Scientist: The target is an HNH endonuclease from Streptosporangiaceae: MTVTHDGDAGVPGSLAKVLADVTAERMAQDALWGMQALPDGTGGEHRTAESDRARDETEAAARRGALTWRHVLVEEVLEALAESDPVRLRAELIQVAAVAVKWSQALDRRT

The starting design is an 89-residue minibinder: DPLDRISRLIDEAESPEELIRLARFVAAAYAGGGGGSGEFVDYDEFRSVLSDQAFFVYARKARRRMMRLAIDDPEAQRELDDVFADHLN

Predicted starting complex, target first:
């Protein structure tokens, strides 16, 4: 029982392992491209409609017992892409990262 | 359909307190404890169709709604998370 909800999902160190891999990739990206300045490109009515459809699809899949990691990740990404407020966008991007990390941990458990 | 009704109630909640009350109803139905009235949906009908996947989706919907309602209220956010954590394995 993981009473503390420490993010390791019952496998000690699994969260830290994936986060170390993410850190290594971020450092590699900086070594290749350095600091980048890009506009967000998020928000707008079209993006909101996309996120709404992704939420509907996720709910429908869950009703069928067919929910997948793809549904969860796509929904969270589209939620982030629909945000034009920087504070809310940052929060959504952390959620996107957390889903990817949790999915990676699930893959590690299976392999 | 009780799943659709609950989904809409989560999306339309107007305060953290309302959302937490709804989350407690959902979590109670999932855990098989006391809850359930005719106010939201028929408890027994809802409980009979509330799968693990549907519960997970509701928890995610509720957390997203809480961030819309109270992004700067970590106490309300933690209270909501505790509701779902208390009724998971």
């Amino acid at each position: 029982m993981t009473v503390t909800h420490d993010g390791d999902a019952g496998v000690p160190g699994s969260l830290a392992k994936v986060l170390a891999d993410v850190t290594a990739e971020r450092m590699a990206q900086d070594a290749l491209w350095g600091m980048q300045a890009l506009p967000d490109g998020t928000g707008g009515e079209h993006r909101t409609a996309e996120s709404d459809r992704a939420r509907d699809e996720t709910e429908a899949a869950a009703r069928r017992g067919a929910l997948t990691w793809r549904h969860v990740l796509v929904e969270e990404v589209l939620e982030a892409l629909a945000e034009s407020d920087p504070v809310r966008l940052r929060a959504e991007l952390i959620q996107v990262a957390a889903v990817a990390v949790k999915w990676s941990q699930a893959l590690d458990r299976r392999t | 359909d009780p799943l659709d009704r609950i989904s809409r109630l989560i999306d339309e909640a107007e305060s953290p307190e309302e959302l937490i009350r709804l989350a407690r109803f959902v979590a109670a139905a999932y855990a098989g404890g006391g809850g359930g009235s005719g106010e939201f949906v028929d408890y027994d009908e809802f409980r009979s169709v509330l799968s693990d996947q549907a519960f997970f989706v509701y928890a995610r919907k509720a957390r997203r709604r809480m961030m819309r309602l109270a992004i700067d209220d970590p106490e309300a956010q933690r209270e909501l998370d505790d509701v779902f954590a208390d009724h998971l394995n």

How does it sit?

Colleague: Every structure and outcome here is computed, not measured. Binder helix 4 supplies most of the interface. Its Gln53 lies against a target loop, while its Arg60, Lys61 and Arg64 pair with target glutamates. Near the binder's N terminus, Asp1 and Asp4 pair with target Arg63.

Scientist: Binder Arg68, in helix 4, pairs with target Glu83 but sits near the target's positive Arg88. Does R68E push affinity up or down?

Colleague: Neither, the predictions suggest. Glu68 only grazes target Arg88, and binder Arg64 loses its bridge to target Glu75. Relieved repulsion may offset the lost pairings.

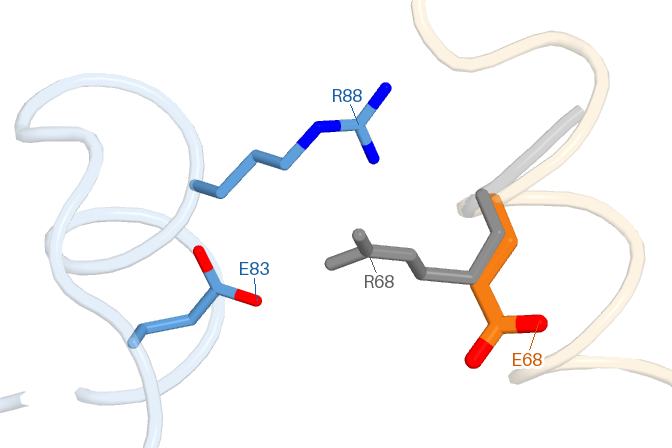
R68E near target Glu83 and Arg88, with the old side chain gray, the new one orange and target residues blue. Dashes in these pictures mark polar contacts in a single prediction; the discussion ignores those that don't recur across predictions.

Scientist: I only have budget for improvements. Does Y58F, at a helix 4 position without lasting target contact, qualify?

Colleague: It doesn't; predicted binding is flat. Phenylalanine makes no lasting contact either, so the hydroxyl seems dispensable.

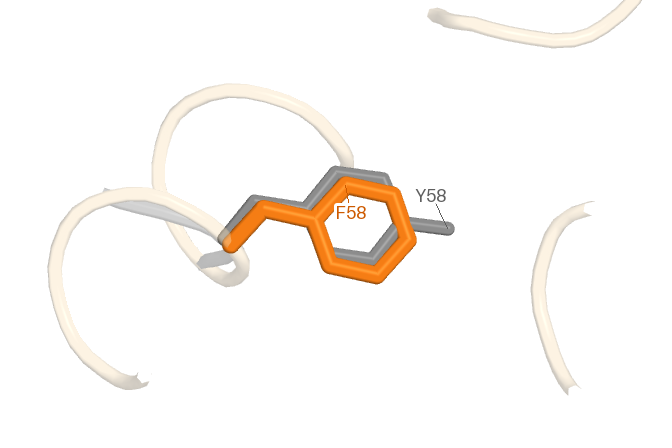
Y58F, with no target residue near enough to draw.

Scientist: Binder Arg63 in helix 4 grazes target Gln95, and Ala85 in helix 5 has no regular partner. Does R63A+A85T enhance affinity over the running best?

Colleague: No, it is predicted to be comparable. Neither new residue engages the target, so probably little is lost or gained.

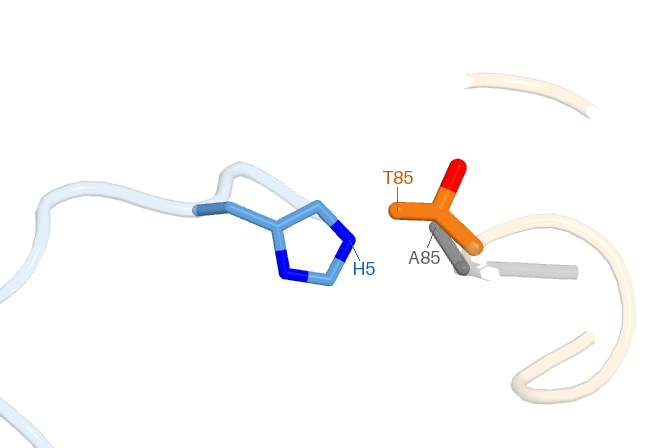
A85T with target His5.

Scientist: Binder Lys61 lies against target Glu59 and forms a salt bridge with it. Which way does K61E move affinity?

Colleague: Down, in the prediction, and the binder has no reliable placement. Facing one carboxylate with another probably turns attraction into repulsion.

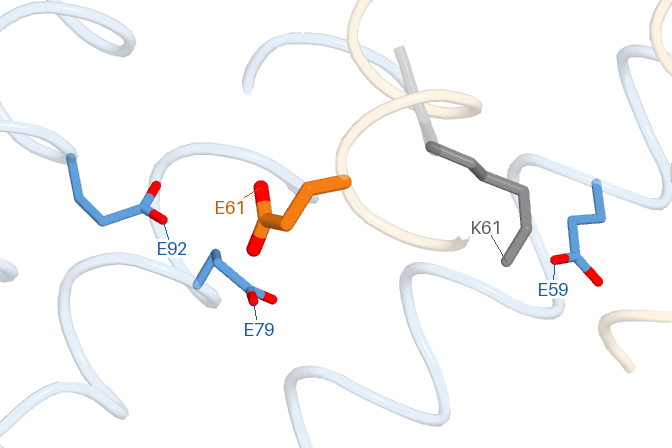
K61E with target Glu59, Glu79 and Glu92.

Scientist: Binder Gln53 nestles against target Ala62, Gly65 and Leu67, hydrogen bonding to the backbone of Ala66 and Leu67. Binder Arg64 bridges to target Glu75, Glu76 and Glu79. Is Q53I+R64K worth funding?

Colleague: No; predicted binding falls sharply, leaving the pose uncertain. Isoleucine's side chain cannot hydrogen bond, and lysine spans fewer partners than arginine, but this step cannot apportion the blame.

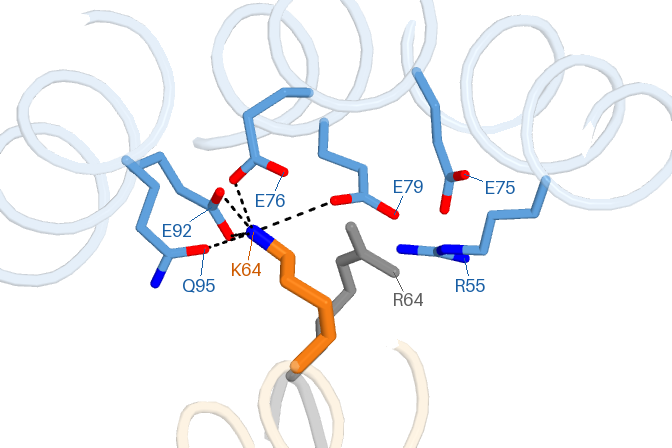
R64K with target Glu75, Glu76, Glu79 and their neighbors.

Scientist: Binder Phe56 touches target Leu67 and Val72, while binder Arg60 touches Val72 and pairs with target Glu76. Does F56I+R60A bind more tightly?

Colleague: No, modelled affinity is diminished, and no dependable pose emerges. Losing the ring, the charge or both could be responsible.

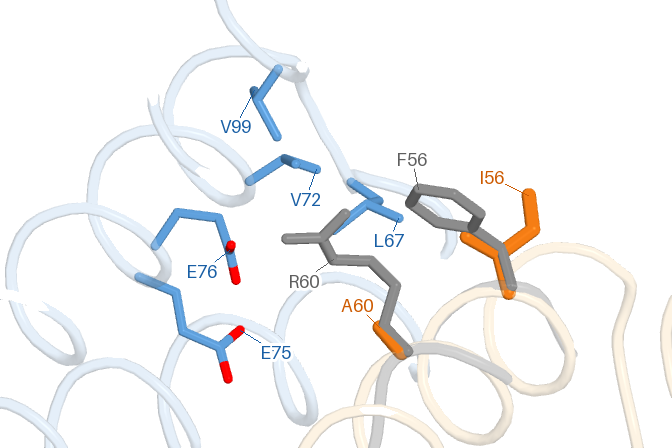
F56I+R60A with target Leu67, Val72, Glu76 and their neighbors.

Scientist: What is your opinion of Q53F alone, replacing the glutamine bonded to the target loop: up or down?

Colleague: Far down, by prediction, with no trustworthy placement. A bulky ring presumably cannot stand in for an amide that bonds to backbone.

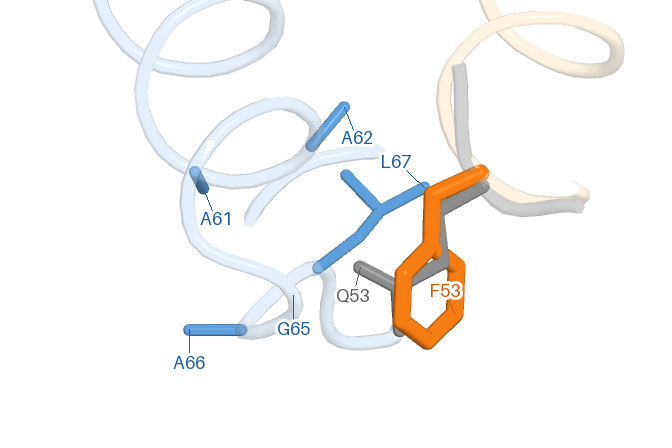
Q53F with target Ala62, Gly65, Ala66 and Leu67.

Scientist: K61I+R68A replaces the binder's partners for target Glu59 and Glu83. Does it earn a place in my budget?

Colleague: It doesn't; computed binding goes down and the pose is unresolved. Since position 68 tolerates charge reversal, I suspect the loss of Lys61, though it isn't isolated here.

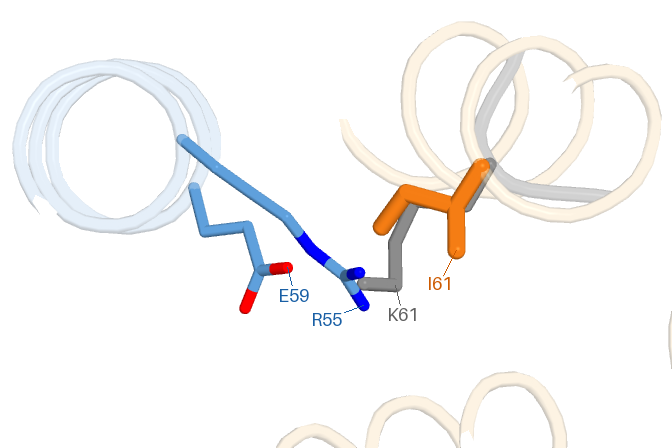
K61I with target Arg55 and Glu59.

Scientist: Binder Met67 in helix 4 has a backbone hydrogen bond with target Arg88, and Ile71 in the following loop rests on that same residue. Does M67R+I71F enhance affinity?

Colleague: Yes, predicted affinity is enhanced, and this becomes the running best. Arg67 keeps the backbone bond, bridges to target Glu76 and Glu92, and touches target Gln95. Phe71 covers target Val87, Arg88 and Ala91. Charge pairing, broader packing or both may help.

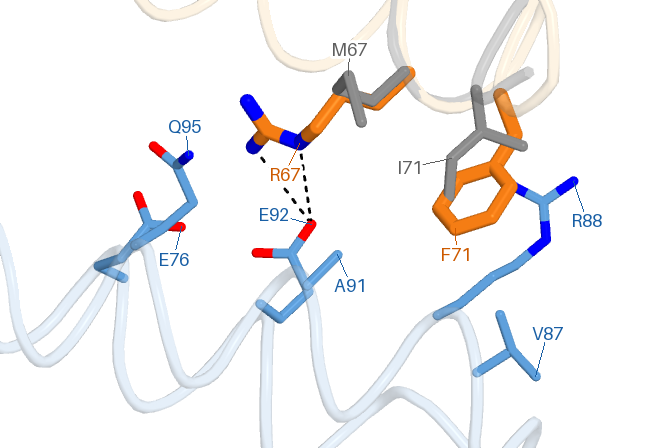
M67R+I71F with target Glu76, Val87, Arg88, Ala91, Glu92 and Gln95.

Scientist: Binder Val57 in helix 4 rests against target Glu59 and Ala62, while binder Ala85 is free. Does V57A+A85L raise or lower affinity?

Colleague: It lowers predicted affinity. Leu85 reaches target His5, but Ala57 only brushes target Ala62. Binder Phe56 also loses target Val72, and binder Arg67 loses target Glu76. The smaller residue at 57 may loosen the helix's seating.

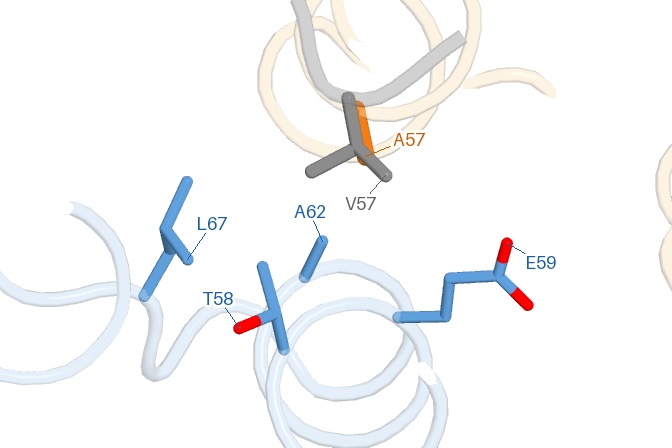
V57A with target Thr58, Glu59, Ala62 and Leu67.

Scientist: Binder Arg68 now only skims target Glu83 and Arg88. Does R68D qualify as an improvement?

Colleague: No; modelled binding is level. Asp68 hardly reaches target Arg88, and binder Arg67 loses its bridge to target Glu76. Position 68 looks too peripheral for its charge to matter much.

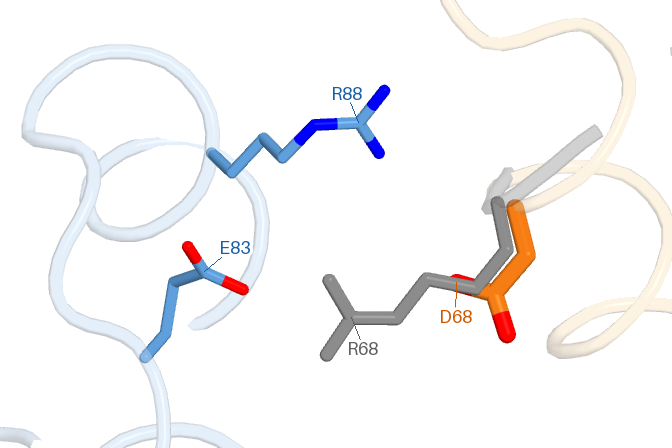
R68D with target Glu83 and Arg88.

Scientist: Binder Gln53 holds the target loop, and binder Arg67 pairs with target Glu76 and Glu92. Does Q53A+R67F beat the running best?

Colleague: No, expected affinity is greatly diminished. Ala53 touches only target Ala62, and Phe67 keeps only the backbone bond to target Arg88. Stripping polar contacts from both ends of the helix probably explains it.

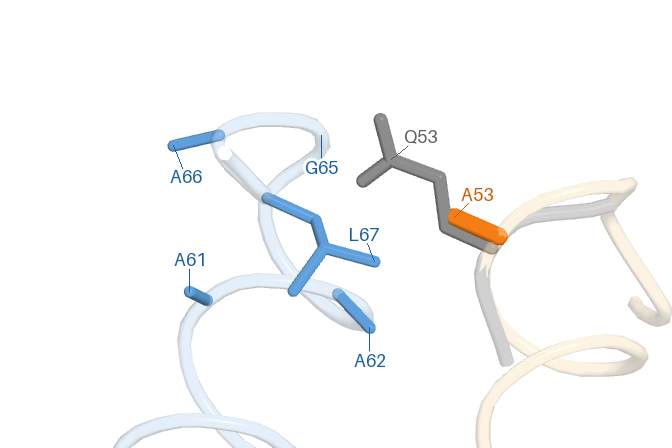
Q53A with target Ala62, Gly65, Ala66 and Leu67.

Scientist: Binder Lys61 still pairs with target Glu59, though near the target's positive Arg55. Up or down for K61Q?

Colleague: Down, as modelled. Gln61 scarcely meets target Glu59, and binder Val57 loses its contact there. Every variant lacking this lysine fares worse, suggesting its positive charge matters.

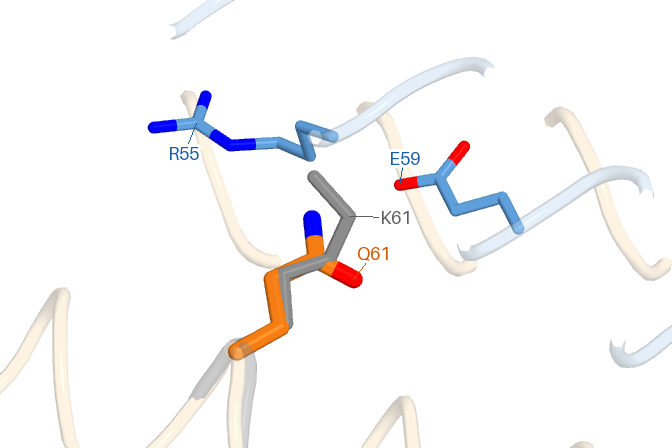
K61Q with target Arg55 and Glu59.

Scientist: Binder Phe71 covers target Val87, Arg88 and Ala91. Should I spend on F71A?

Colleague: No; predicted binding drops. Alanine makes no lasting contact, and binder Arg67 loses its backbone bond to target Arg88. The ring seems to anchor this end of the interface.

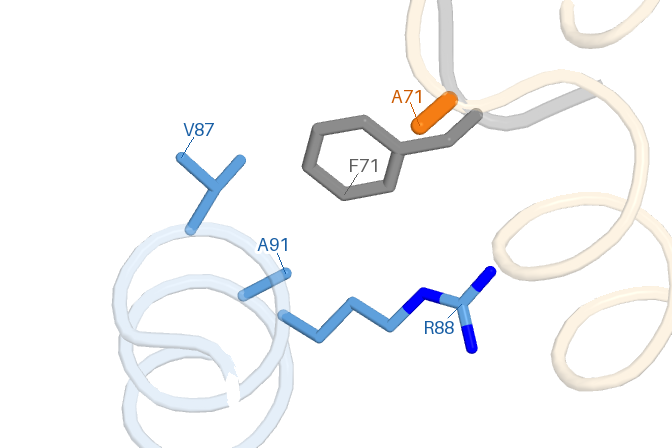
F71A with target Val87, Arg88 and Ala91.

Scientist: Binder Ser7 in helix 1 hydrogen bonds to target Glu59. Does S7H show enhanced affinity?

Colleague: Yes, in the prediction, making it the running best. His7 lies against Glu59, and binder Val57 shifts from there to target Thr58. Binder Asp11 gains a bridge to target Arg55, and binder Arg60 meets target Val72. The benefit may come from this resettling.

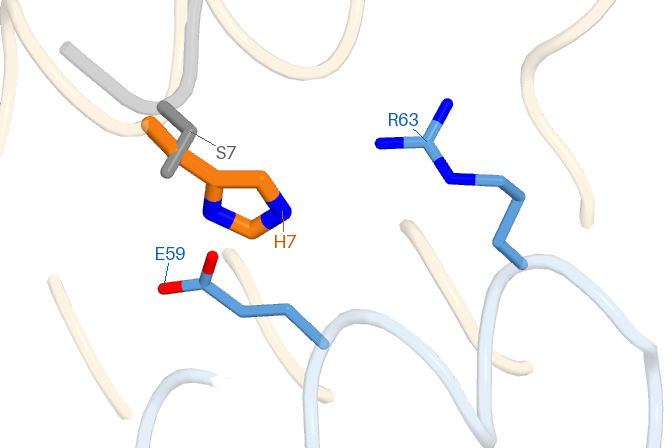
S7H with target Glu59 and Arg63.

Scientist: Binder His7 now rests on target Glu59, and Ala54 in helix 4 just brushes target Ala62. Where does H7S+A54V send affinity?

Colleague: Up, by prediction, so both changes carry forward. Val54 fits against target Ala62 and Arg63. Ser7 regains its hydrogen bond, while binder Asp11 loses its bridge. With serine restored, only Val54 distinguishes this from the running best before S7H, so the gain over that design probably reflects valine filling spare room.

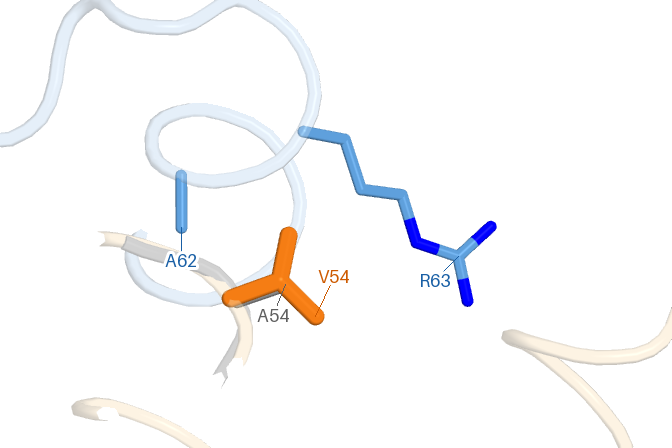
A54V with target Ala62 and Arg63.

Scientist: Binder Gln53 bonds to the target loop, and binder Arg60 touches target Val72 while bridging to Glu75 and Glu76. Does Q53S+R60K merit the expense?

Colleague: It doesn't; computed binding falls steeply. Ser53 touches target Ala62 and Leu67 without the backbone bonds, probably being too short. Lys60 keeps both bridges but loses target Val72. Either change could be costly.

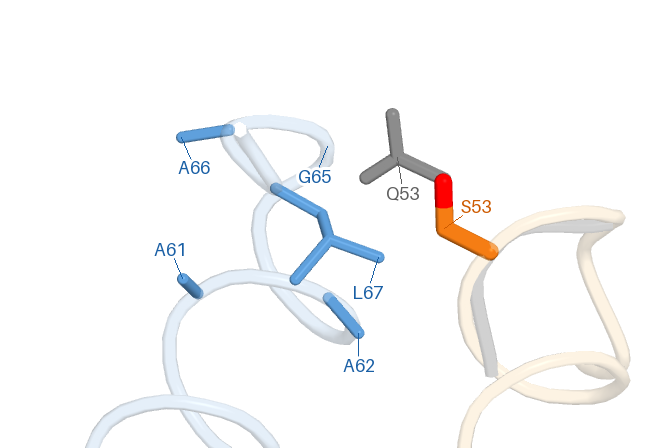
Q53S with target Ala62, Gly65, Ala66 and Leu67.

Scientist: Binder Tyr58 now grazes target Glu59, and binder Arg60 has those same partners. Does Y58K+R60H improve on the running best?

Colleague: No, predicted affinity is much diminished. Lys58 gains a bridge to target Glu59, but His60 manages only a hydrogen bond to target Glu76. Binder Val54 loses target Arg63, and binder Arg67 loses its bonds to target Arg88 and Glu92. Shorter, mostly neutral histidine may suit this acidic patch poorly, though the changes aren't separated.

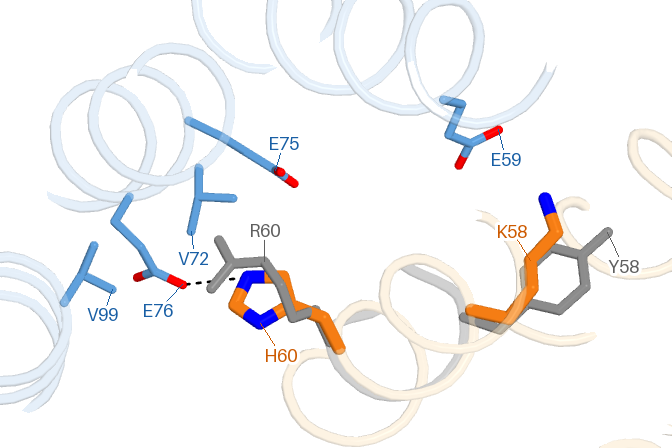
Y58K+R60H with target Glu59, Val72, Glu75, Glu76 and Val99.

Scientist: Which design is best overall?

Colleague: The one carrying A54V+M67R+I71F, predicted to bind far better than the start, with a confidently modelled interface: DPLDRISRLIDEAESPEELIRLARFVAAAYAGGGGGSGEFVDYDEFRSVLSDQVFFVYARKARRRMRRLAFDDPEAQRELDDVFADHLN

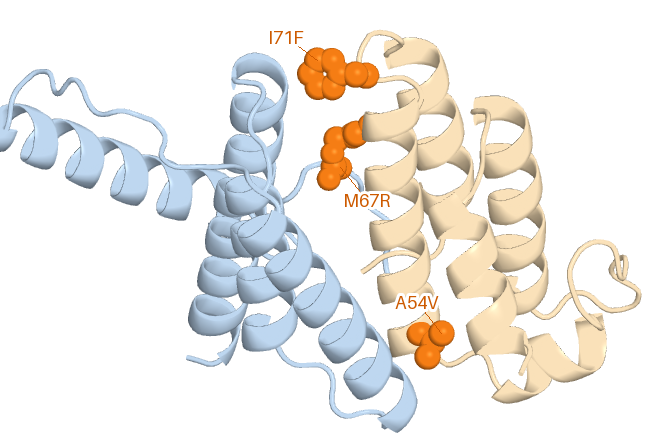
The final complex, with the target pale blue, the binder pale orange and side chains that differ from the start as orange spheres.

Scientist: What does this target want from a binder?

Colleague: The predictions favor a positively charged helix face, secured at both ends. Binder Arg60, Arg64 and Arg67 meet the cluster of target Glu75, Glu76, Glu79 and Glu92, though those arginines are only ever changed alongside other residues. Binder Lys61 pairs with target Glu59. At one end, binder Gln53 offers an amide to the target loop's backbone, backed by hydrophobic Val54, Phe56 and Val57. At the other, binder Phe71 lays a ring across target Val87, Arg88 and Ala91.

The predictions argue against replacing binder Gln53, neutralizing or reversing Lys61, or shrinking Phe71, and less directly against shrinking Val57 or replacing Arg60. Reversing the charge at binder position 68 brings no predicted gain.